Mutating a minibinder against UPF0235 protein Pan54_28360

The starting design is a helical minibinder of 92 residues, modelled against the bacterial UPF0235 protein Pan54_28360.

Target: MGRLHLKVVPSSSRDQIVGWLGEALKIKVKAPPEKGKANASVIELIATKLNIPRESMSLISGETSPVKVIEIQGVDNPQLKQRVEDALNSI

Starting design: SNPRTYEEVVRHILKAYGVKDPERVVRRIRRIVRRGGGAEQIKQALIQLAPQLPDEEIFYIVDSVLDALEDHGVPAALSAAARRALYREYFQ

A model of the two together, with the target as the first chain:
């Protein structure tokens, strides 16, 4: 399993994986921060852009914080990093 | 809620980081923006008005505020140079 550390910008103009900000992946989502709406959008964006099943992902830290950690079954950290880099290159 | 201005987006960002008086910070940022200020002035405002924030969160908030300004057509050219300087200082 792997862990993806995120910095989330809610209420953005679009949903986007922006790039690495140090060790965190910067994520923009259109959804507001309230009532878990941003969390759902982050999960969906990661699932879509990194080709990771939603059911393999769980938010393990940062339910109410922009600084979040998602745990992902079936993908280790090197594989996860490669998927992120591939998505940023838009191949 | 459905944000309509960069100030509403900034308010959401500040609340998300647990800033106690987000309206006071929003008012300061509005003044900075009206006077053509950028990342350094916003950083200093957070240090002054929210001194309990760790440096990492100040950095993240400034970065997110610059995004909100860009998304709403506030002069992004100043923020691009200031954003590069901010990143260099934080990640050196």
């Amino acid at each position: 399993m792997g862990r993806l550390h995120l910095k989330v910008v809610p209420s953005s103009s679009r949903d986007q994986i922006v790039g690495w900000l140090g060790e965190a992946l910067k994520i923009k989502v259109k959804a507001p921060p309230e009532k878990g709406k941003a969390n759902a959008s982050v999960i969906e964006l990661i699932a879509t852009k990194l080709n990771i099943p939603r059911e393999s992902m769980s938010l393990i830290s940062g339910e109410t914080s922009p600084v979040k950690v998602i745990e992902i079954q079936g993908v280790d950290n090197p594989q996860l990093k490669q998927r992120v880099e591939d998505a940023l290159n838009s191949i | 809620s459905n944000p309509r201005t960069y100030e509403e987006v900034v308010r959401h960002i500040l609340k998300a980081y647990g800033v106690k008086d987000p309206e006071r910070v929003v008012r300061r940022i509005r003044r900075i923006v009206r006077r053509g200020g950028g990342a350094e002035q916003i950083k200093q405002a957070l240090i002054q008005l929210a001194p309990q924030l760790p440096d990492e969160e100040i950095f993240y908030i400034v970065d997110s505020v610059l995004d909100a300004l860009e998304d709403h057509g506030v002069p992004a050219a100043l923020s691009a140079a200031a954003r590069r300087a901010l990143y260099r200082e934080y990640f050196q």

Residues belong to the binder unless marked as the target's. Helix 4 lies against the target's strands, where Y60 makes a backbone hydrogen bond to target K7 and rests on target K7, L21 and V67. D63 forms salt bridges with target K7 and K26, S64 hydrogen-bonds to target K7, and D67 pairs with target K26. F59, Y87 and F91 gather around target L21. Helix 1 meets the target's loops, with V9 on target S11, H12 on target P33, and A16 and Y17 on target P66.

All structures here are computed, and every effect on binding is judged from a predicted interface rather than measured.

1. Problem: What follows from S to L at position 1 and A to D at position 16? Solution: Predicted affinity decreases, and the start remains the current lead. Position 1 makes no lasting contact either way. D16 still meets target P66, but V9 leaves target S11 and S64 leaves target V9. A carboxylate is plausibly a poor neighbour for a nonpolar proline ring.

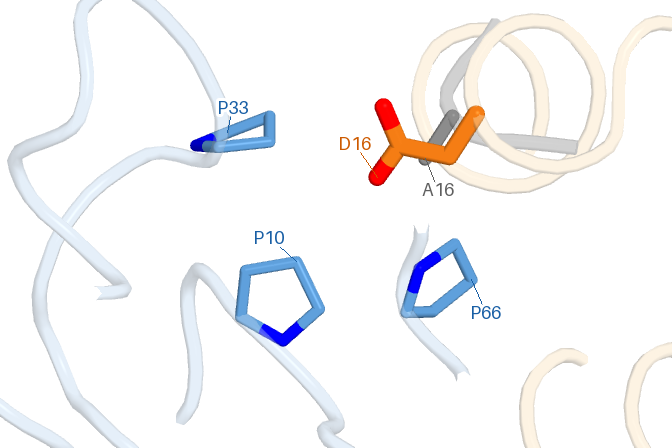
A to D at position 16, with the old side chain gray, the new one orange, and target P10, P33 and P66 blue. Only one of the repeated predictions is pictured each time, with dashes for its possible hydrogen bonds; a bond that most other predictions lack is treated as absent in the text.

2. Problem: How do R to Q at position 4 and A to P at position 39 fare? Solution: They are predicted to strengthen binding and are carried forward. Loop residue 4, previously free of the target, now grazes target S11, while position 39 in helix 3 stays clear. D63 gains target L21 and V9 loses target S11. These small shifts offer no clear explanation.

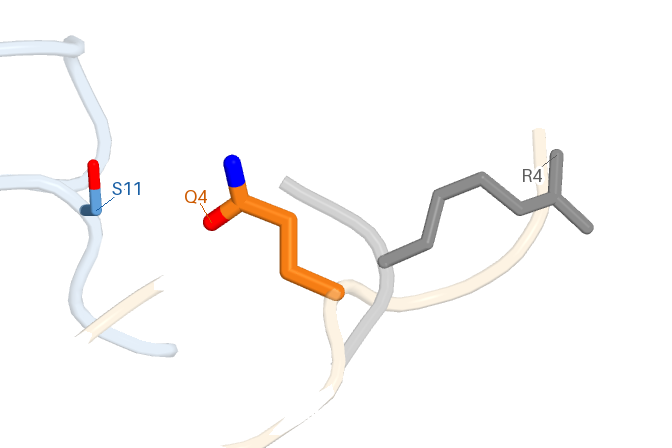
R to Q at position 4, with target S11.

3. Problem: What about A to L at position 16, Y to R at position 17 and F to V at position 59? Solution: Predicted affinity falls sharply, so the current lead stands. The variant cannot be placed reliably on the target. The original residues cover target P66 and L21, so disturbed nonpolar packing is a possible cause.

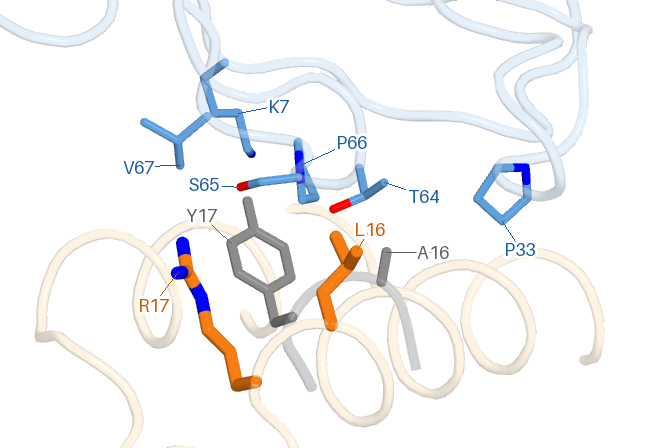
A to L at position 16 and Y to R at position 17, laid onto the earlier pose, with target P33, P66 and V67.

4. Problem: A variant has G to N at position 18, I to V at position 32 and A to R at position 85. What happens? Solution: Predicted affinity increases, making this the current lead. The sites, in a loop, helix 2 and helix 5, have no persistent target contact before or after. Packing of S64 on target V9 and D67 on target K28 is lost, so the contacts do not explain the gain.

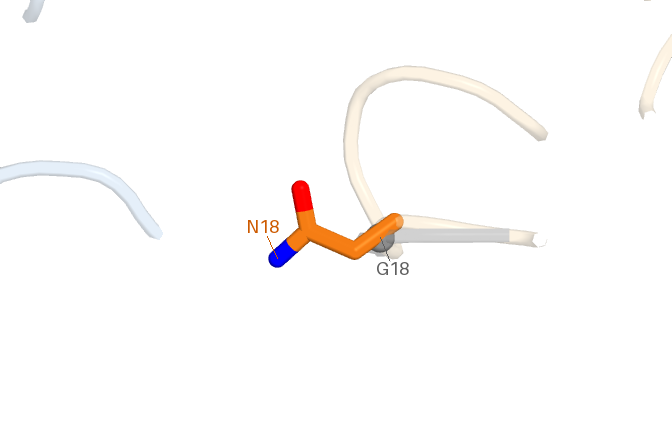
G to N at position 18, with no target residue near enough to draw.

5. Problem: What do Y to K at position 17 and F to L at position 59 do? Solution: They are predicted to weaken binding greatly and are dropped. No dependable pose emerges. The aromatic rings that met target P66 and L21 are both gone, and their broad surfaces may be hard to replace.

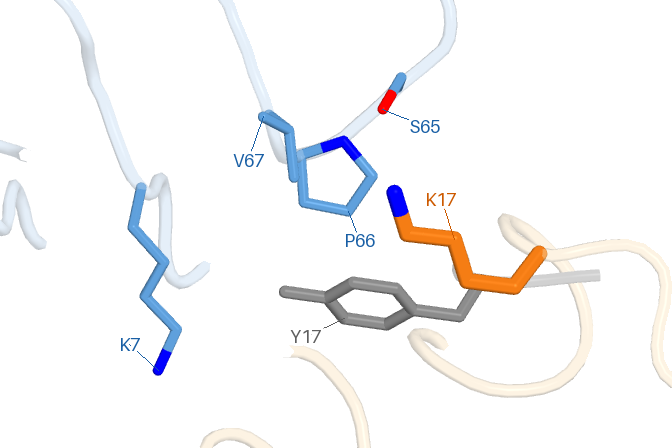
Y to K at position 17, laid onto the earlier pose, with target K7, S65, P66 and V67.

6. Problem: What results from H to L at position 12, A to W at position 16 and S to W at position 64? Solution: Predicted affinity drops steeply, and the current lead stays. Position 12 leaves target P33 and only brushes target S11. W16 spreads over target P33, S65 and P66, and W64 over target V9 and P10. However, positions 60 and 64 both lose their hydrogen bonds to target K7, which the added contacts apparently cannot offset.

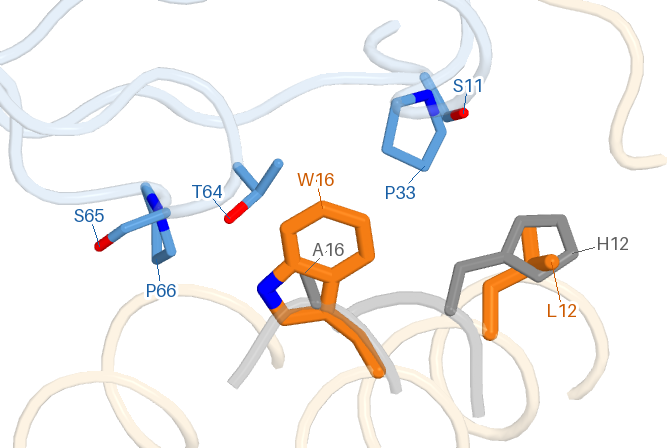
A to W at position 16 and H to L at position 12, with target S11, P33, S65 and P66.

7. Problem: How do R to K at position 28, S to E at position 64 and Y to R at position 87 fare? Solution: Binding is predicted to weaken greatly, so none is kept. The pose becomes uncertain. R28 has no regular partner, but glutamate may crowd the serine's place by target K7, and arginine brings charge where tyrosine covered nonpolar target L21.

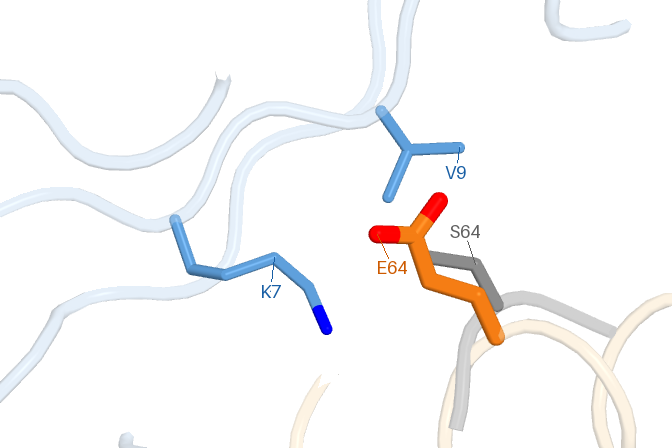
S to E at position 64, with target K7 and V9.

8. Problem: What follows from A to E at position 16 and F to Y at position 91? Solution: A large decrease in predicted affinity leaves the current lead in place. No trustworthy pose is found. Both mutations add polarity to nonpolar contacts, one at target P66 and the other at target L21 and G22, which may be the cost.

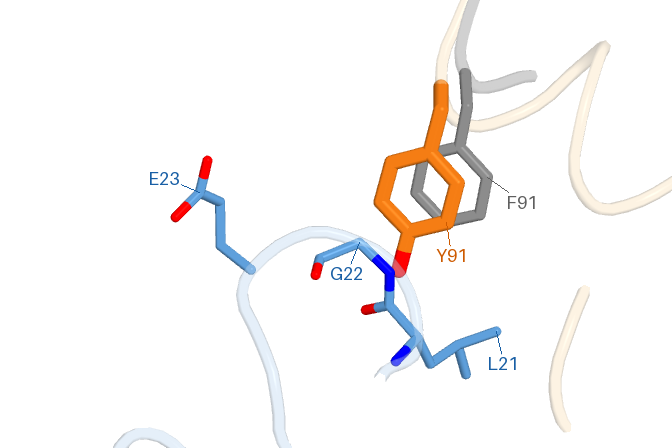
F to Y at position 91, laid onto the earlier pose, with target L21, G22 and E23.

9. Problem: What about F to L at position 59 and F to W at position 91? Solution: Predicted affinity decreases, and the pair is dropped. W91 retains target L21 and G22, and Y60 gains target A24, but L59 loses target L21, perhaps for lack of reach. Variant 5 shares L59 and fares worse, hinting that its K17 does additional harm.

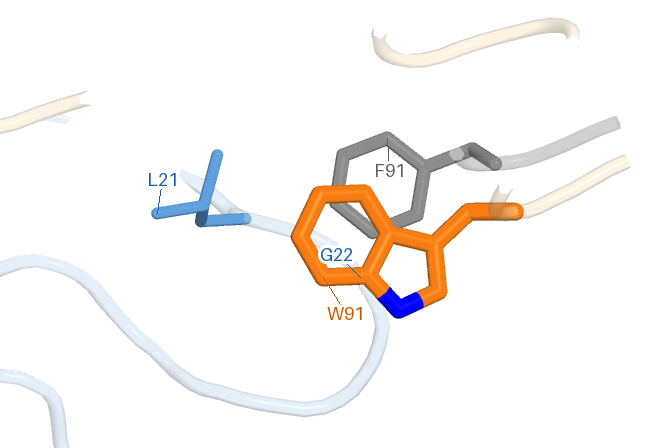
F to W at position 91, with target L21 and G22.

10. Problem: What do Y to Q at position 60 and S to Y at position 64 do? Solution: They are predicted to weaken binding severely and are not kept. The binder has no reliable placement. Glutamine probably cannot replace the ring lying on target K7, L21 and V67, and tyrosine may be too large where serine bonded to target K7.

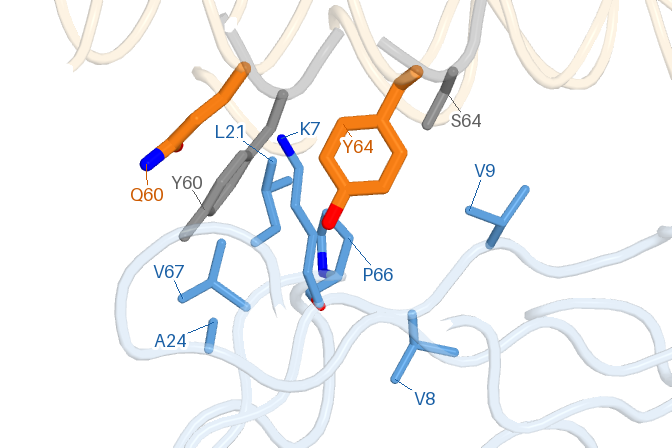
S to Y at position 64 and Y to Q at position 60, with target K7, V9, L21 and V67.

11. Problem: A variant has Y to D at position 17, D to Y at position 63 and S to F at position 64. What happens? Solution: Predicted affinity plunges, and the current lead holds. Its pose is unresolved. The mutations remove a ring on target P66, the charge pairing with target K7 and K26, and a hydroxyl bonded to target K7. Any of these could matter.

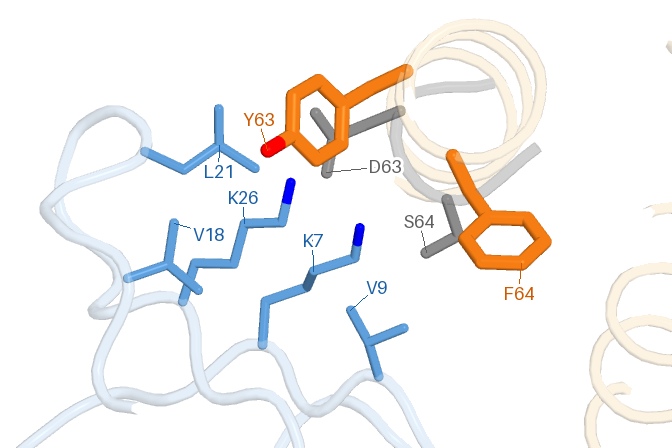
D to Y at position 63 and S to F at position 64, laid onto the earlier pose, with target K7, V9, L21 and K26.

12. Problem: What results from D to E at position 63 and F to L at position 91? Solution: Binding is predicted to be much weaker, so both are discarded. No convincing pose forms. Glutamate keeps the charge but may be too long to sit between target K7 and K26, while leucine may cover target L21 and G22 less well.

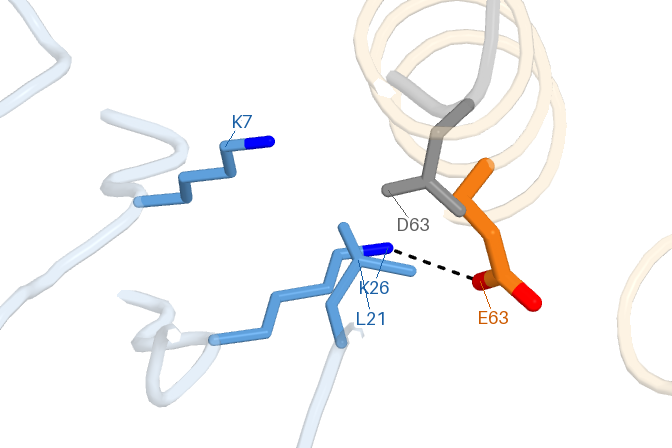
D to E at position 63, with target K7, L21 and K26.

13. Problem: How do N to P at position 2 and V to A at position 9 fare? Solution: Predicted affinity increases, and the variant becomes the current lead. Loop position 2 now lightly touches target S11 and S13, while position 9 stays out of contact. H12 gains packing on target S11, and A16 on target P10. A stiffer terminus and a smaller side chain may let helix 1 settle against this loop.

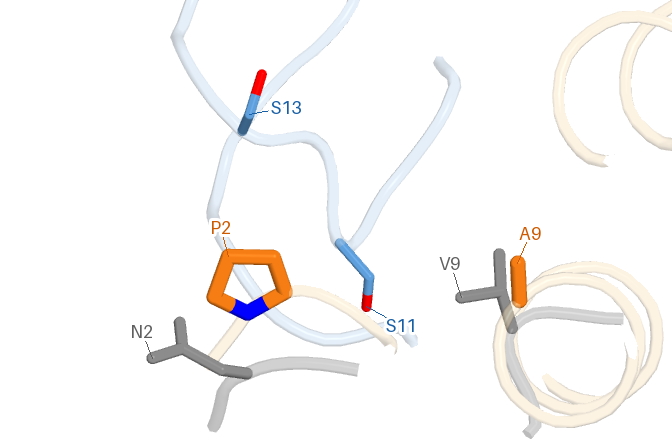
N to P at position 2 and V to A at position 9, with target S11 and S13.

14. Problem: What follows from A to K at position 16 and E to Q at position 57? Solution: The pair is predicted to weaken binding greatly and is dropped. The binder adopts a different pose, with K16 skimming target S11 and K30 where alanine had rested on target P10. Position 57 engages the target in neither form, so the long, charged lysine is the likelier cause.

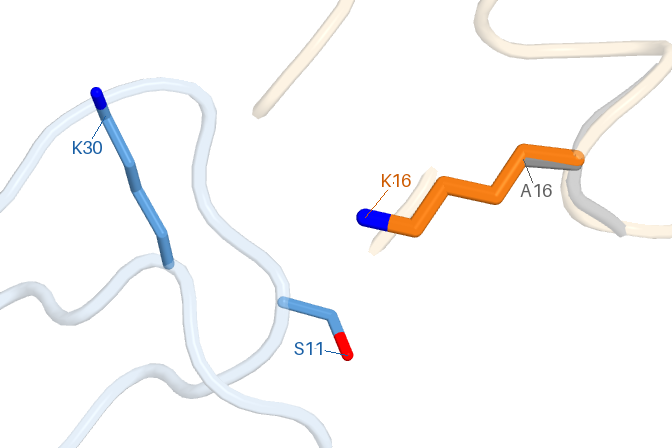
A to K at position 16, with the old binder laid onto the new pose and target S11 and K30 drawn.

15. Problem: What about P to K at position 3 and F to M at position 59? Solution: Predicted affinity decreases sharply, leaving the current lead unchanged. Position 3 loses target S11, and position 59 loses target L21. H12 also gives up its hydrogen bond and packing with target S11, and A16 leaves target P10. Flexible chains may hold these contacts less well than rings.

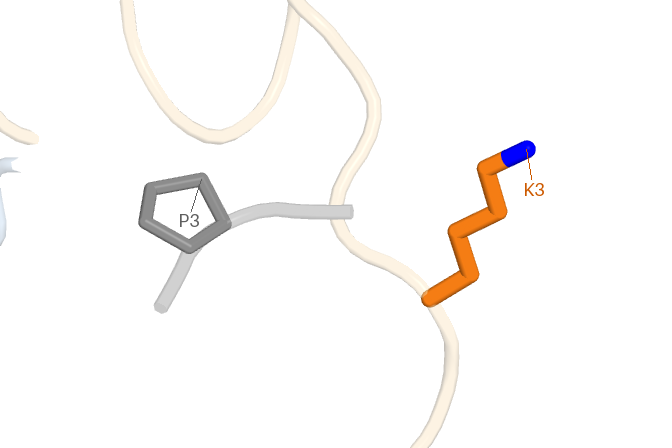
P to K at position 3, with the old binder laid onto the new pose and no target residue near enough to draw.

16. Problem: What do V to T at position 62 and D to S at position 67 do? Solution: They are predicted to strengthen binding and are kept. Position 62 remains off the interface. Position 67 trades salt bridges with target K26 and K28 for a hydrogen bond to target K26. A16 loses target P10, but D63 gains packing on target K26, S64 regains target V9, and D71 hydrogen-bonds to the backbone of target S13. The smaller serine may let helix 4 seat better.

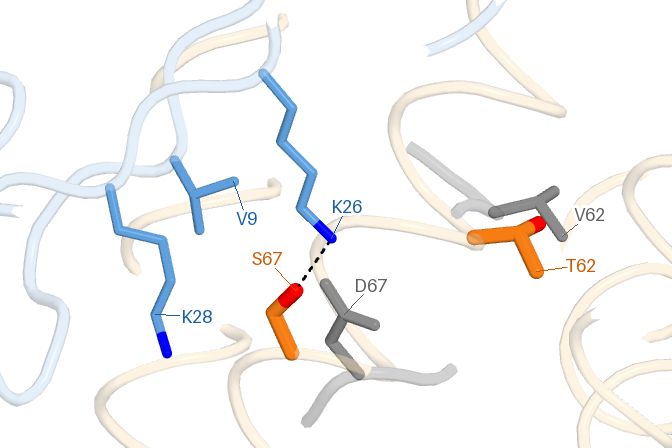
D to S at position 67 and V to T at position 62, with target V9, K26 and K28.

Variant 16 is the best design overall, with a confidently modelled interface and predicted affinity far above that of the start. It carries P2, Q4, A9, N18, V32, P39, T62, S67 and R85.

Final design: SPPQTYEEAVRHILKAYNVKDPERVVRRIRRVVRRGGGPEQIKQALIQLAPQLPDEEIFYITDSVLSALEDHGVPAALSAAARRRLYREYFQ

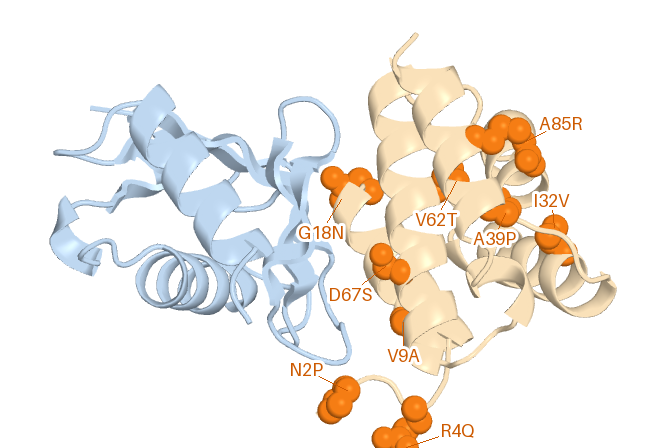
The whole final complex, with the target pale blue, the binder pale orange, and side chains that differ from the start as orange spheres.

What the target wants has to be inferred, since no mutation is tested alone. The predictions favor a helix 4 that meets target K7 and K26 with tyrosine at 60, aspartate at 63 and small hydrogen-bonding serines at 64 and 67, while D71 reaches target S13 and K28. Around target L21 they favor the aromatic group of F59, Y60, Y87 and F91. Along the target's loops they favor P3 and H12 at target S11, with a small A16 and an aromatic Y17 at target P66. They argue against bulk at 16 or 64, charge at 16, 17 or 87, aliphatic replacements for F59, and a longer side chain at 63, even one of the same charge.